A lone cysteine sat among the hydrophobic side chains of this site, on a surface of helices and strands that also carried several arginines. The target was an ABM domain-containing protein from Cryptococcus, and the binder was a three-helix minibinder of 72 residues.

Target sequence: MERAPFVCSMELKTTMSFIQLVTISAKNECRARILDLLAGIRDEAREREPGTRIYDIAISKDDQNLIFVWEEYASEEAIQAHRDGAICRDFLRERAELMTGPMKVQRADRLP

Starting binder sequence: MEEFDIENFTPEELLEKAKERGEEYMYMEPDEAEKAADEWYAALREFFKDDPEMMEFIDELYEYMEQAYFGV

Predicted starting complex, target first:
């Protein structure tokens, strides 16, 4: 059993960087709106979120409605700051009308 | 709070409940959805506060919810 204060243990875990791969399935008529929102989120991250180290947007060559986002965050605090971004909140507000289903999200460690 | 009969919840049942809540959150204002998720998480942690394995599972479950329904 861990004897250290919970805060100390959580601080050690929250300093680890990680990768997040997001897969979005767009409704055909909504692809352009999703891409516009994602580009705005990327711009906001580049301008205001030093802890969002990577935010790359790609479109599947096999299905133009399948969108990938490759993300790297310095810590859990960094991804929380990202989620609080204004355009990220706009995406959450609209997504039920834009996507065919929920996002697929996978976390990974970056191989050094 | 009919959904809070926690003494019968297994990890698998909590995961299924989380998915049901996440689907509903997609149709809510984000701030309302996040508040509802935070309140549910706090209630789960209070109920299972003396069960370290369940506490760890609940923390992992909440991380999943944050990633799948509140991140992009």
């Amino acid at each position: 059993m861990e004897r250290a204060p919970f805060v100390c243990s959580m601080e050690l875990k929250t300093t680890m960087s990680f990768i997040q791969l997001v897969t979005i399935s767009a409704k055909n008529e909504c692809r352009a709106r999703i891409l516009d929102l994602l580009a705005g989120i990327r711009d906001e991250a580049r301008e205001r979120e030093p802890g969002t180290r990577i935010y790359d947007i790609a479109i599947s060559k096999d299905d133009q409605n399948l969108i990938f986002v490759w993300e790297e965050y310095a810590s859990e605090e960094a991804i929380q700051a990202h989620r609080d971004g204004a355009i990220c909140r706009d995406f959450l507000r609209e997504r039920a009308e834009l996507m065919t289903g929920p996002m697929k999200v996978q976390r990974a460690d970056r191989l050094p | 709070m009919e959904e809070f009969d926690i003494e019968n919840f297994t990890p698998e049942e909590l995961l299924e409940k989380a998915k049901e809540r996440g689907e509903e959150y997609m149709y809510m204002e984000p701030d309302e959805a996040e508040k509802a998720a935070d309140e549910w998480y706090a209630a789960l942690r209070e109920f299972f506060k003396d069960d370290p394995e369940m506490m760890e599972f609940i923390d992992e479950l909440y991380e999943y919810m944050e990633q799948a329904y509140f991140g992009v």

None of these binders was made or assayed; all structures and outcomes were computed. Each trial applied one or two swaps to the working design, the best-ranked binder up to that point.

## Trial 1: E29Q and P52A

The binder's loop residue E29 formed a salt bridge with the target's R93, while P52, in its third helix, had no steady partner. With E29Q and P52A, the design ranked worse and was set aside. It could not be placed confidently on the target. Losing the charge pair was a plausible cause, though the proline swap may have contributed.

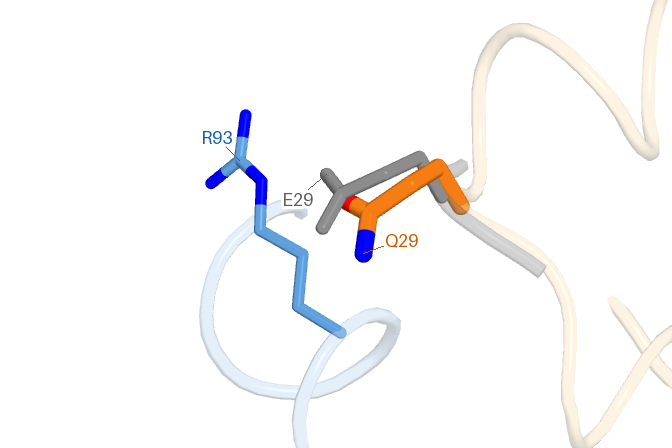
E29Q is shown with the old side chain in gray, the new one in orange and the target's R93 in blue. Only one of the repeated predictions is pictured each time, with dashes for its possible hydrogen bonds; the text goes by what most predictions agree on, which may be fewer bonds.

## Trial 2: Y69R

Y69R replaced a third-helix tyrosine that had a backbone hydrogen bond with the target's R95. Predicted affinity fell sharply, and no reliable pose emerged. A positive charge beside R95 probably invited repulsion, on top of the loss of the aromatic ring.

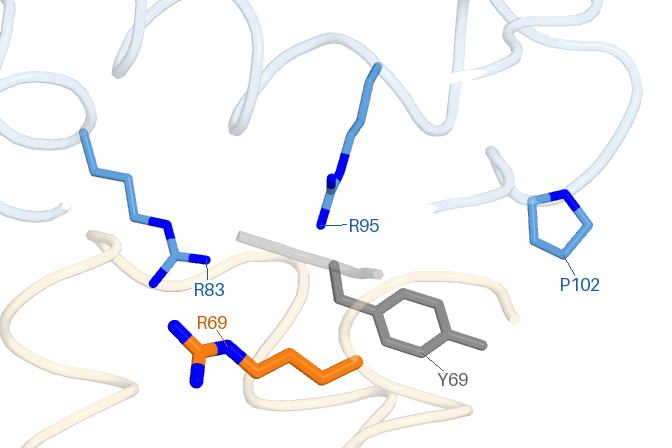
Y69R is shown with the target's R83, R95 and P102.

## Trial 3: E66Q and Y69I

E66Q neutralized a third-helix acid paired with the target's R83, and Y69I replaced the tyrosine bonded to its R95. The pair ranked worse than the starting design, with the binding geometry left uncertain. Either the missing charge or a branched side chain in place of a flat ring could have been responsible.

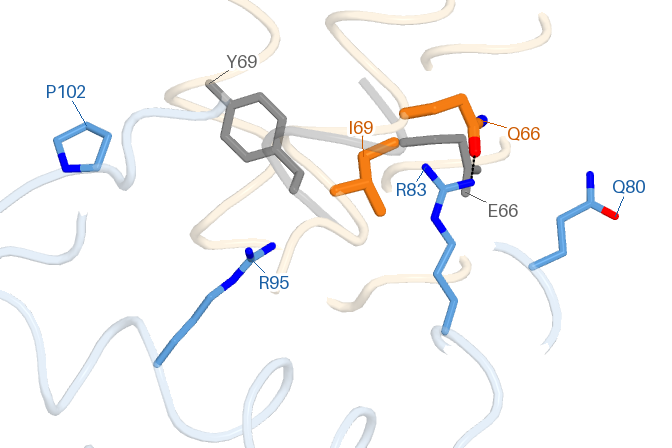
Y69I and E66Q appear with the target's Q80, R83, R95 and P102.

## Trial 4: E66D and G71S

E66D shortened the acid facing the target's R83. G71S added a hydroxyl in the binder's tail, where glycine had only grazed the target's R83, L92 and M103. Predicted affinity rose, and both swaps entered the working design.

D66 kept the salt bridge, and S71 hydrogen-bonded to the target's Q20. Elsewhere, binder E34 gained a salt bridge with R83, binder A68 formed a backbone-to-backbone hydrogen bond with M103, and binder Y69 packed against target R95. A close approach of like charges, binder E63 and target E76, disappeared. Binder Q67 lost contact with target R107, and binder V72 lost its backbone bond with target H82. The interface seemed to have settled more favorably overall, though neither swap could be credited alone.

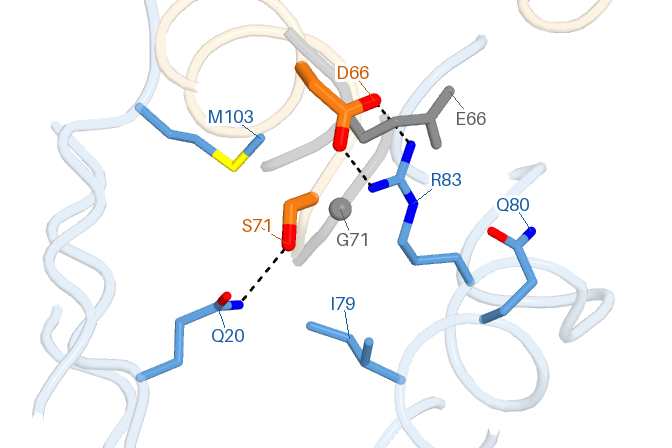
G71S and E66D appear with the target's Q20, I79, Q80, R83 and M103.

## Trial 5: Y25F and M26L

In the binder's first helix, Y25 brushed the target's R95, and M26 lay across the target's R95, A96 and G101. Y25F with M26L ranked worse and was dropped. F25 still only brushed R95, while L26 held R95 but lost the rest of the patch. Leucine probably lacked the reach of the flexible methionine, although the missing tyrosine hydroxyl was not tested separately.

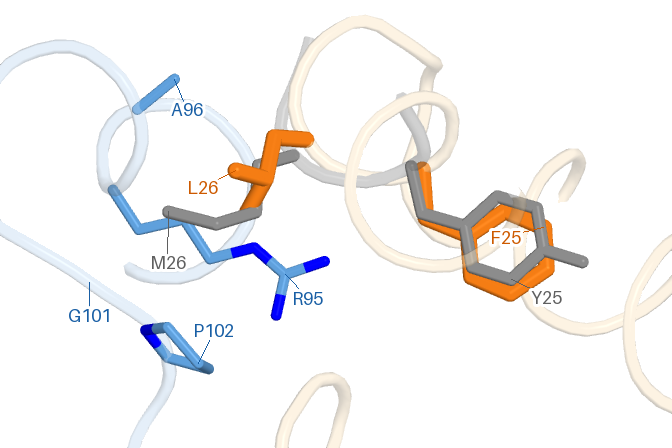
M26L and Y25F are drawn with the target's R95, A96, G101 and P102.

## Trial 6: E34Q

E34Q removed the charge from a second-helix residue that bridged the target's R83 and R89. Predicted affinity fell. Q34 made only a glancing contact with R83. Glutamine is nearly the same size as glutamate, so the negative charge was probably what these arginines needed.

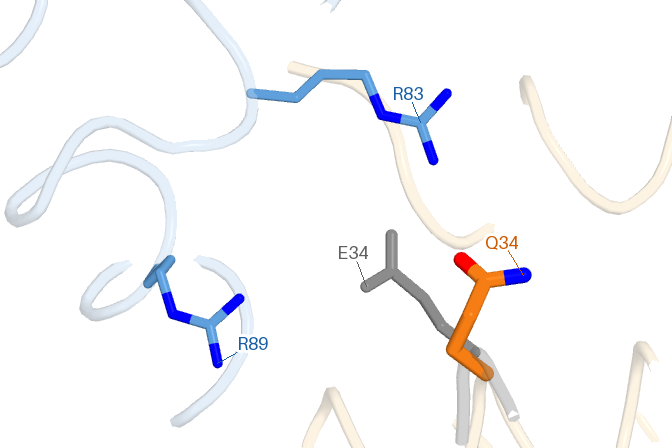
E34Q is drawn with the target's R83 and R89.

## Trial 7: Y69W and V72F

Y69W enlarged the ring resting on the target's R95 and P102. V72F enlarged the binder's last residue, which nestled against the target's C88, F91 and M103 and had a backbone bond with its Y55. The variant ranked far worse.

W69 kept the R95 backbone bond and the P102 contact. F72 reached further, to the target's V22, I41 and L92, and its backbone bond moved to H82. However, the hydrogen bonds from binder A68 to target M103 and from binder S71 to target Q20 were lost. The added bulk may have levered the tail out of register, at a cost that extra packing could not repay.

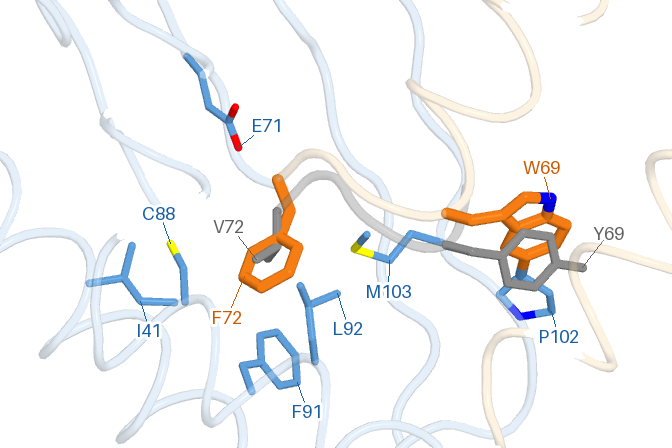
V72F and Y69W are shown among the target's I41, E71, C88, F91, L92, P102 and M103.

## Trial 8: Y27K and F48Y

Y27K replaced a first-helix tyrosine that leaned on the target's A96, and F48Y altered a second-helix residue with no lasting target contact. This version ranked better and became the working design. Neither K27 nor Y48 engaged the target steadily, so the contacts did not explain the gain.

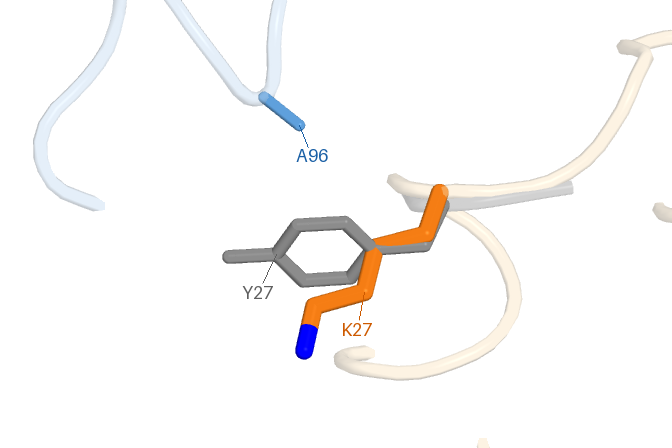
Y27K is shown with the target's A96.

## Trial 9: Q67I and A68N

On the binder's third helix, Q67 rested against the target's V105, and A68 shared a backbone hydrogen bond with the target's M103. Q67I with A68N brought a large fall in predicted affinity. I67 touched both V105 and the nearby R107, but N68 only skimmed the target and no longer made the backbone bond. That pairing may have required a small side chain at position 68, though the isoleucine could also have been at fault.

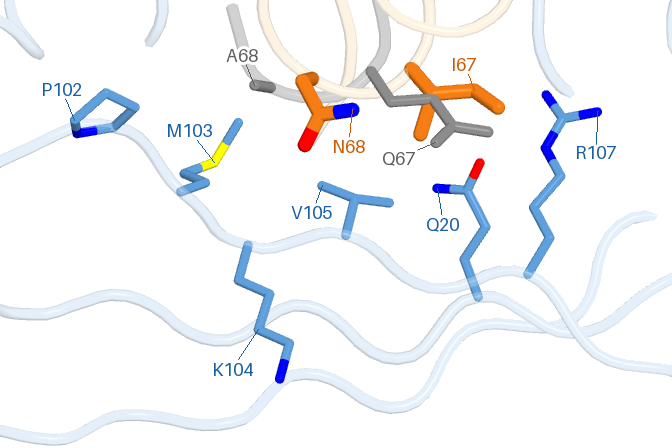
Q67I and A68N appear with the target's Q20, P102, M103, K104, V105 and R107.

## Trial 10: D38N and D59M

D38N and D59M removed acids from the binder's second and third helices, where they lightly touched the target's M1 and F6, respectively. The result ranked worse. Neither new residue had a stable target contact. A weaker overall attraction to the arginine-rich site was possible, but the contacts offered no clear cause.

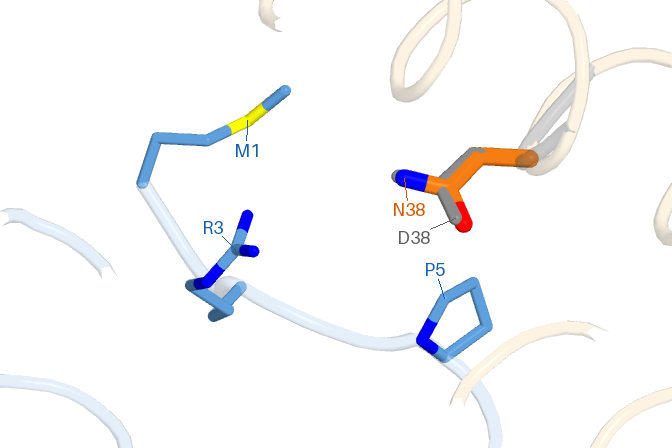
D38N appears with the target's M1, R3 and P5.

## Trial 11: D38Y

D38Y changed only the aspartate that grazed the target's M1. Predicted affinity rose, and the swap was carried forward. Y38 itself found no steady partner. Binder Y25 gained a backbone hydrogen bond with target R95, while binder F70 lost one with target R83. Asparagine had also removed this charge, in a pair that ranked worse, so neutralization was not an established explanation. Tyrosine may have acted indirectly, perhaps by suiting the helix better than either aspartate or asparagine.

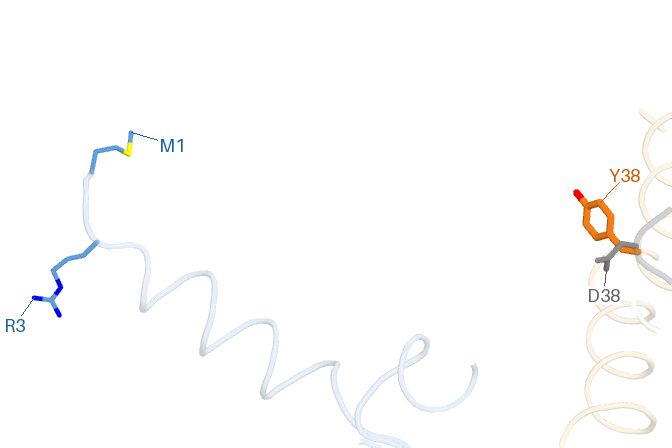
D38Y is drawn with the target's M1 and R3.

## Trial 12: M26Q and E29Y

M26Q put an amide where methionine covered the target's R95, A96 and G101. E29Y replaced the glutamate that lay along the target's R93 and paired with its charge. Together they ranked far worse, and no dependable bound arrangement was found. Giving up a nonpolar contact and a neighboring salt bridge probably loosened this side of the interface.

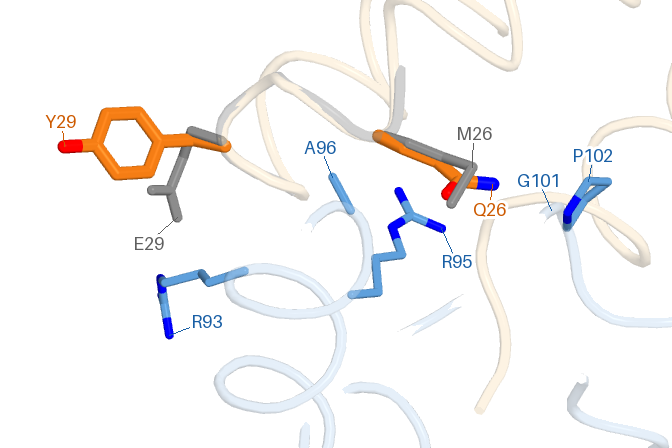
M26Q and E29Y, overlaid on the earlier design's pose, are shown with the target's R93, R95, A96, G101 and P102.

## Trial 13: M26L and Y69D

M26L shortened the same methionine, and Y69D replaced the tyrosine that bonded to the target's R95 and rested on its P102. Predicted affinity dropped steeply, leaving the binder's position unresolved. Leucine had still allowed a defined pose in trial 5, which cast suspicion on the aspartate. Even near an arginine, a short acid seemed a poor substitute for the ring.

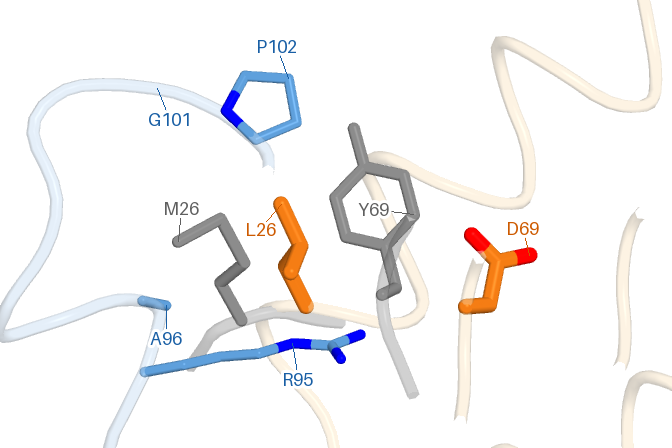
M26L and Y69D are shown with the target's R95, A96, G101 and P102.

## Trial 14: E60G and A68N

E60G altered a third-helix residue with no regular target partner, and A68N replaced the alanine paired with the backbone of the target's M103. The design ranked worse. N68 bonded to the backbone of target V105 instead, while binder Y25 lost its bond with target R95 and binder V72 lost contact with target I41. Both variants containing N68 thus lacked the M103 pairing, though here glycine may also have weakened the helix.

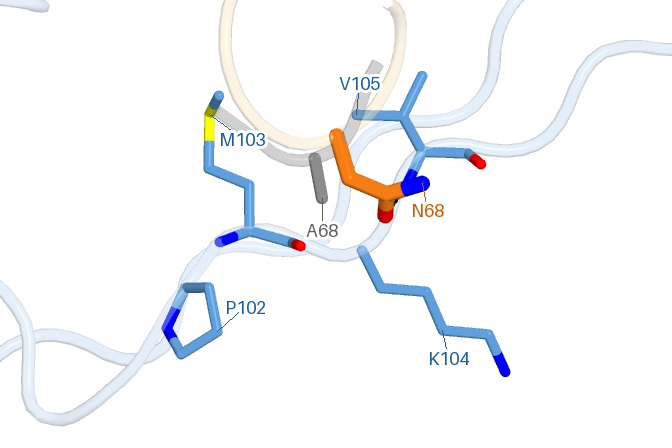
A68N is drawn with the target's P102, M103, K104 and V105.

## Trial 15: P30E and Y64N

P30, at the start of the binder's second helix, sat against the target's L92 and R93, and binder Y64 just reached the target's P102. With P30E and Y64N, predicted affinity fell a long way. No convincing complex emerged. Proline probably supplied both a compact nonpolar surface and a rigid helix start, but losing Y64 could also have disturbed the binder's fold.

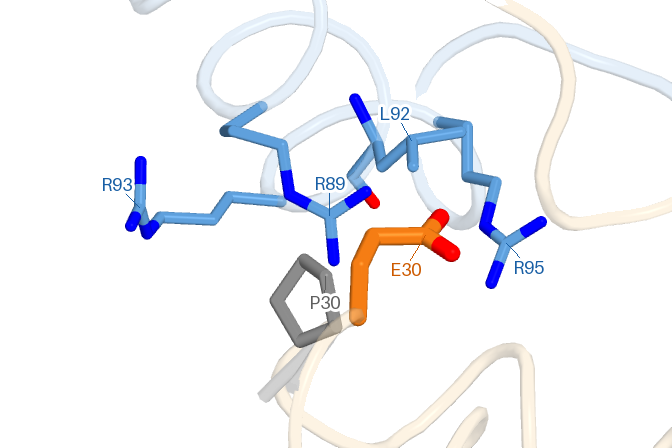
P30E, superimposed on the earlier design's pose, appears with the target's R89, L92, R93 and R95.

## Trial 16: D31T and V72E

D31T removed a second-helix acid paired with the target's R89. V72E replaced the terminal valine, which by then touched the target's I41, C88, F91 and M103 and again had a backbone bond with its H82. The variant ranked far worse and had no trustworthy pose. Burying a carboxylate in that hydrophobic pocket was likely costly, as was losing the salt bridge, but the effects could not be separated.

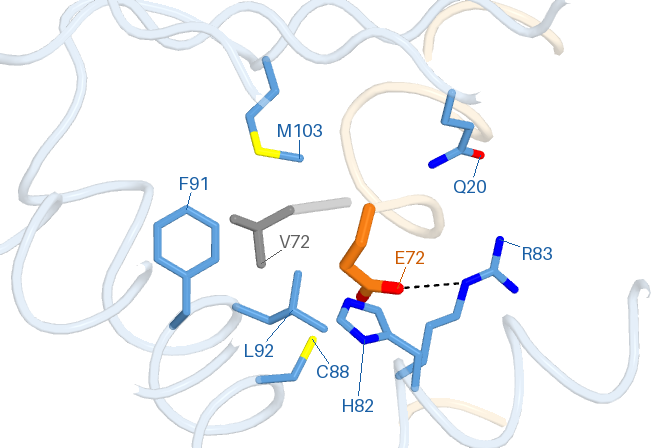
V72E is shown among the target's Q20, H82, R83, C88, F91, L92 and M103.

## Trial 17: Y69Q

Y69Q exchanged the ring beside the target's R95 and P102 for a neutral amide. Predicted affinity fell. Q69 hydrogen-bonded to R95 but no longer covered P102, and the salt bridges from binder E29 to target R93 and from binder E34 to target R83 were lost. Tyrosine's fit against the proline may have helped orient the whole binder, in a way that the other replacements, including the larger tryptophan, perhaps also failed to match.

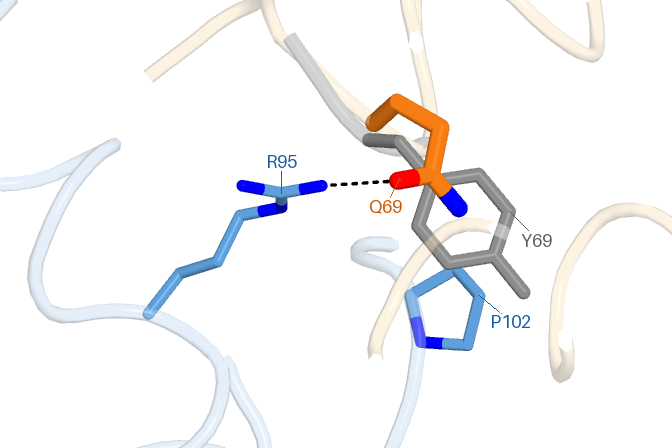
Y69Q appears with the target's R95 and P102.

## Trial 18: P30G and E34Q

P30G removed the proline lying against the target's L92 and R93, and E34Q neutralized the acid spanning its R83 and R89. The combination ranked far worse, with no well-defined placement. E34Q alone had done less damage in an earlier working design, suggesting that glycine's flexibility and missing side chain added to the loss.

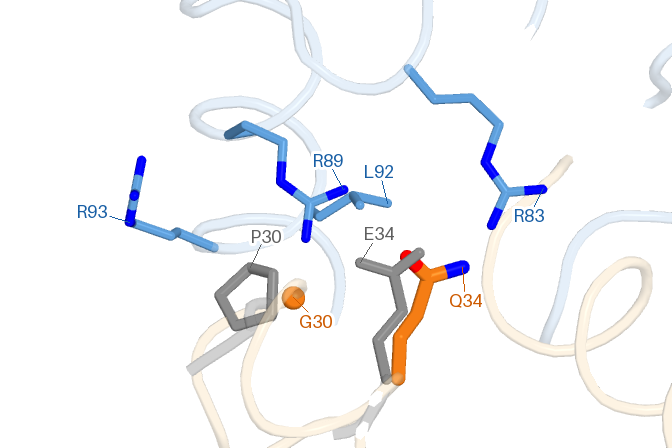
P30G and E34Q, placed on the earlier design's pose, are drawn with the target's R83, R89, L92 and R93.

## The final design and what the target favored

The best design came from trial 11. It carried Y27K, D38Y, F48Y, E66D and G71S, ranked far better than the start, and had a confidently predicted interface.

Final binder sequence: MEEFDIENFTPEELLEKAKERGEEYMKMEPDEAEKAAYEWYAALREFYKDDPEMMEFIDELYEYMDQAYFSV

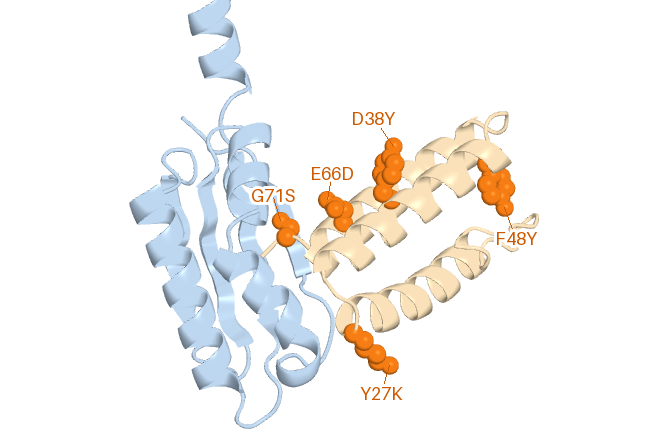
The final complex is shown with the target in pale blue, the binder in pale orange and the side chains that differ from the start as orange spheres.

The predictions favored acids facing the target's arginines: binder E29 at R93, D31 at R89, E34 between R83 and R89, and D66 at R83. The evidence was cleanest for E34, the only one of these neutralized on its own. They also favored closely fitted packing, with a flexible methionine at binder position 26 across target R95, A96 and G101, a proline at 30 against target L92 and R93, a tyrosine at 69 on target P102, and a modest valine at 72 in the pocket around target C88.

Small residues appeared to suit the hydrogen bonds near the binder's end, with A68 pairing to the backbone of target M103 and S71 reaching target Q20. The swaps at binder positions 27, 38 and 48 accompanied gains without making steady contacts, so they gave no firm rule. The predictions argued against neutralizing the bridging acids or replacing Y69 and, from paired swaps only, against changing M26 or P30, enlarging A68, or putting bulk or charge at position 72.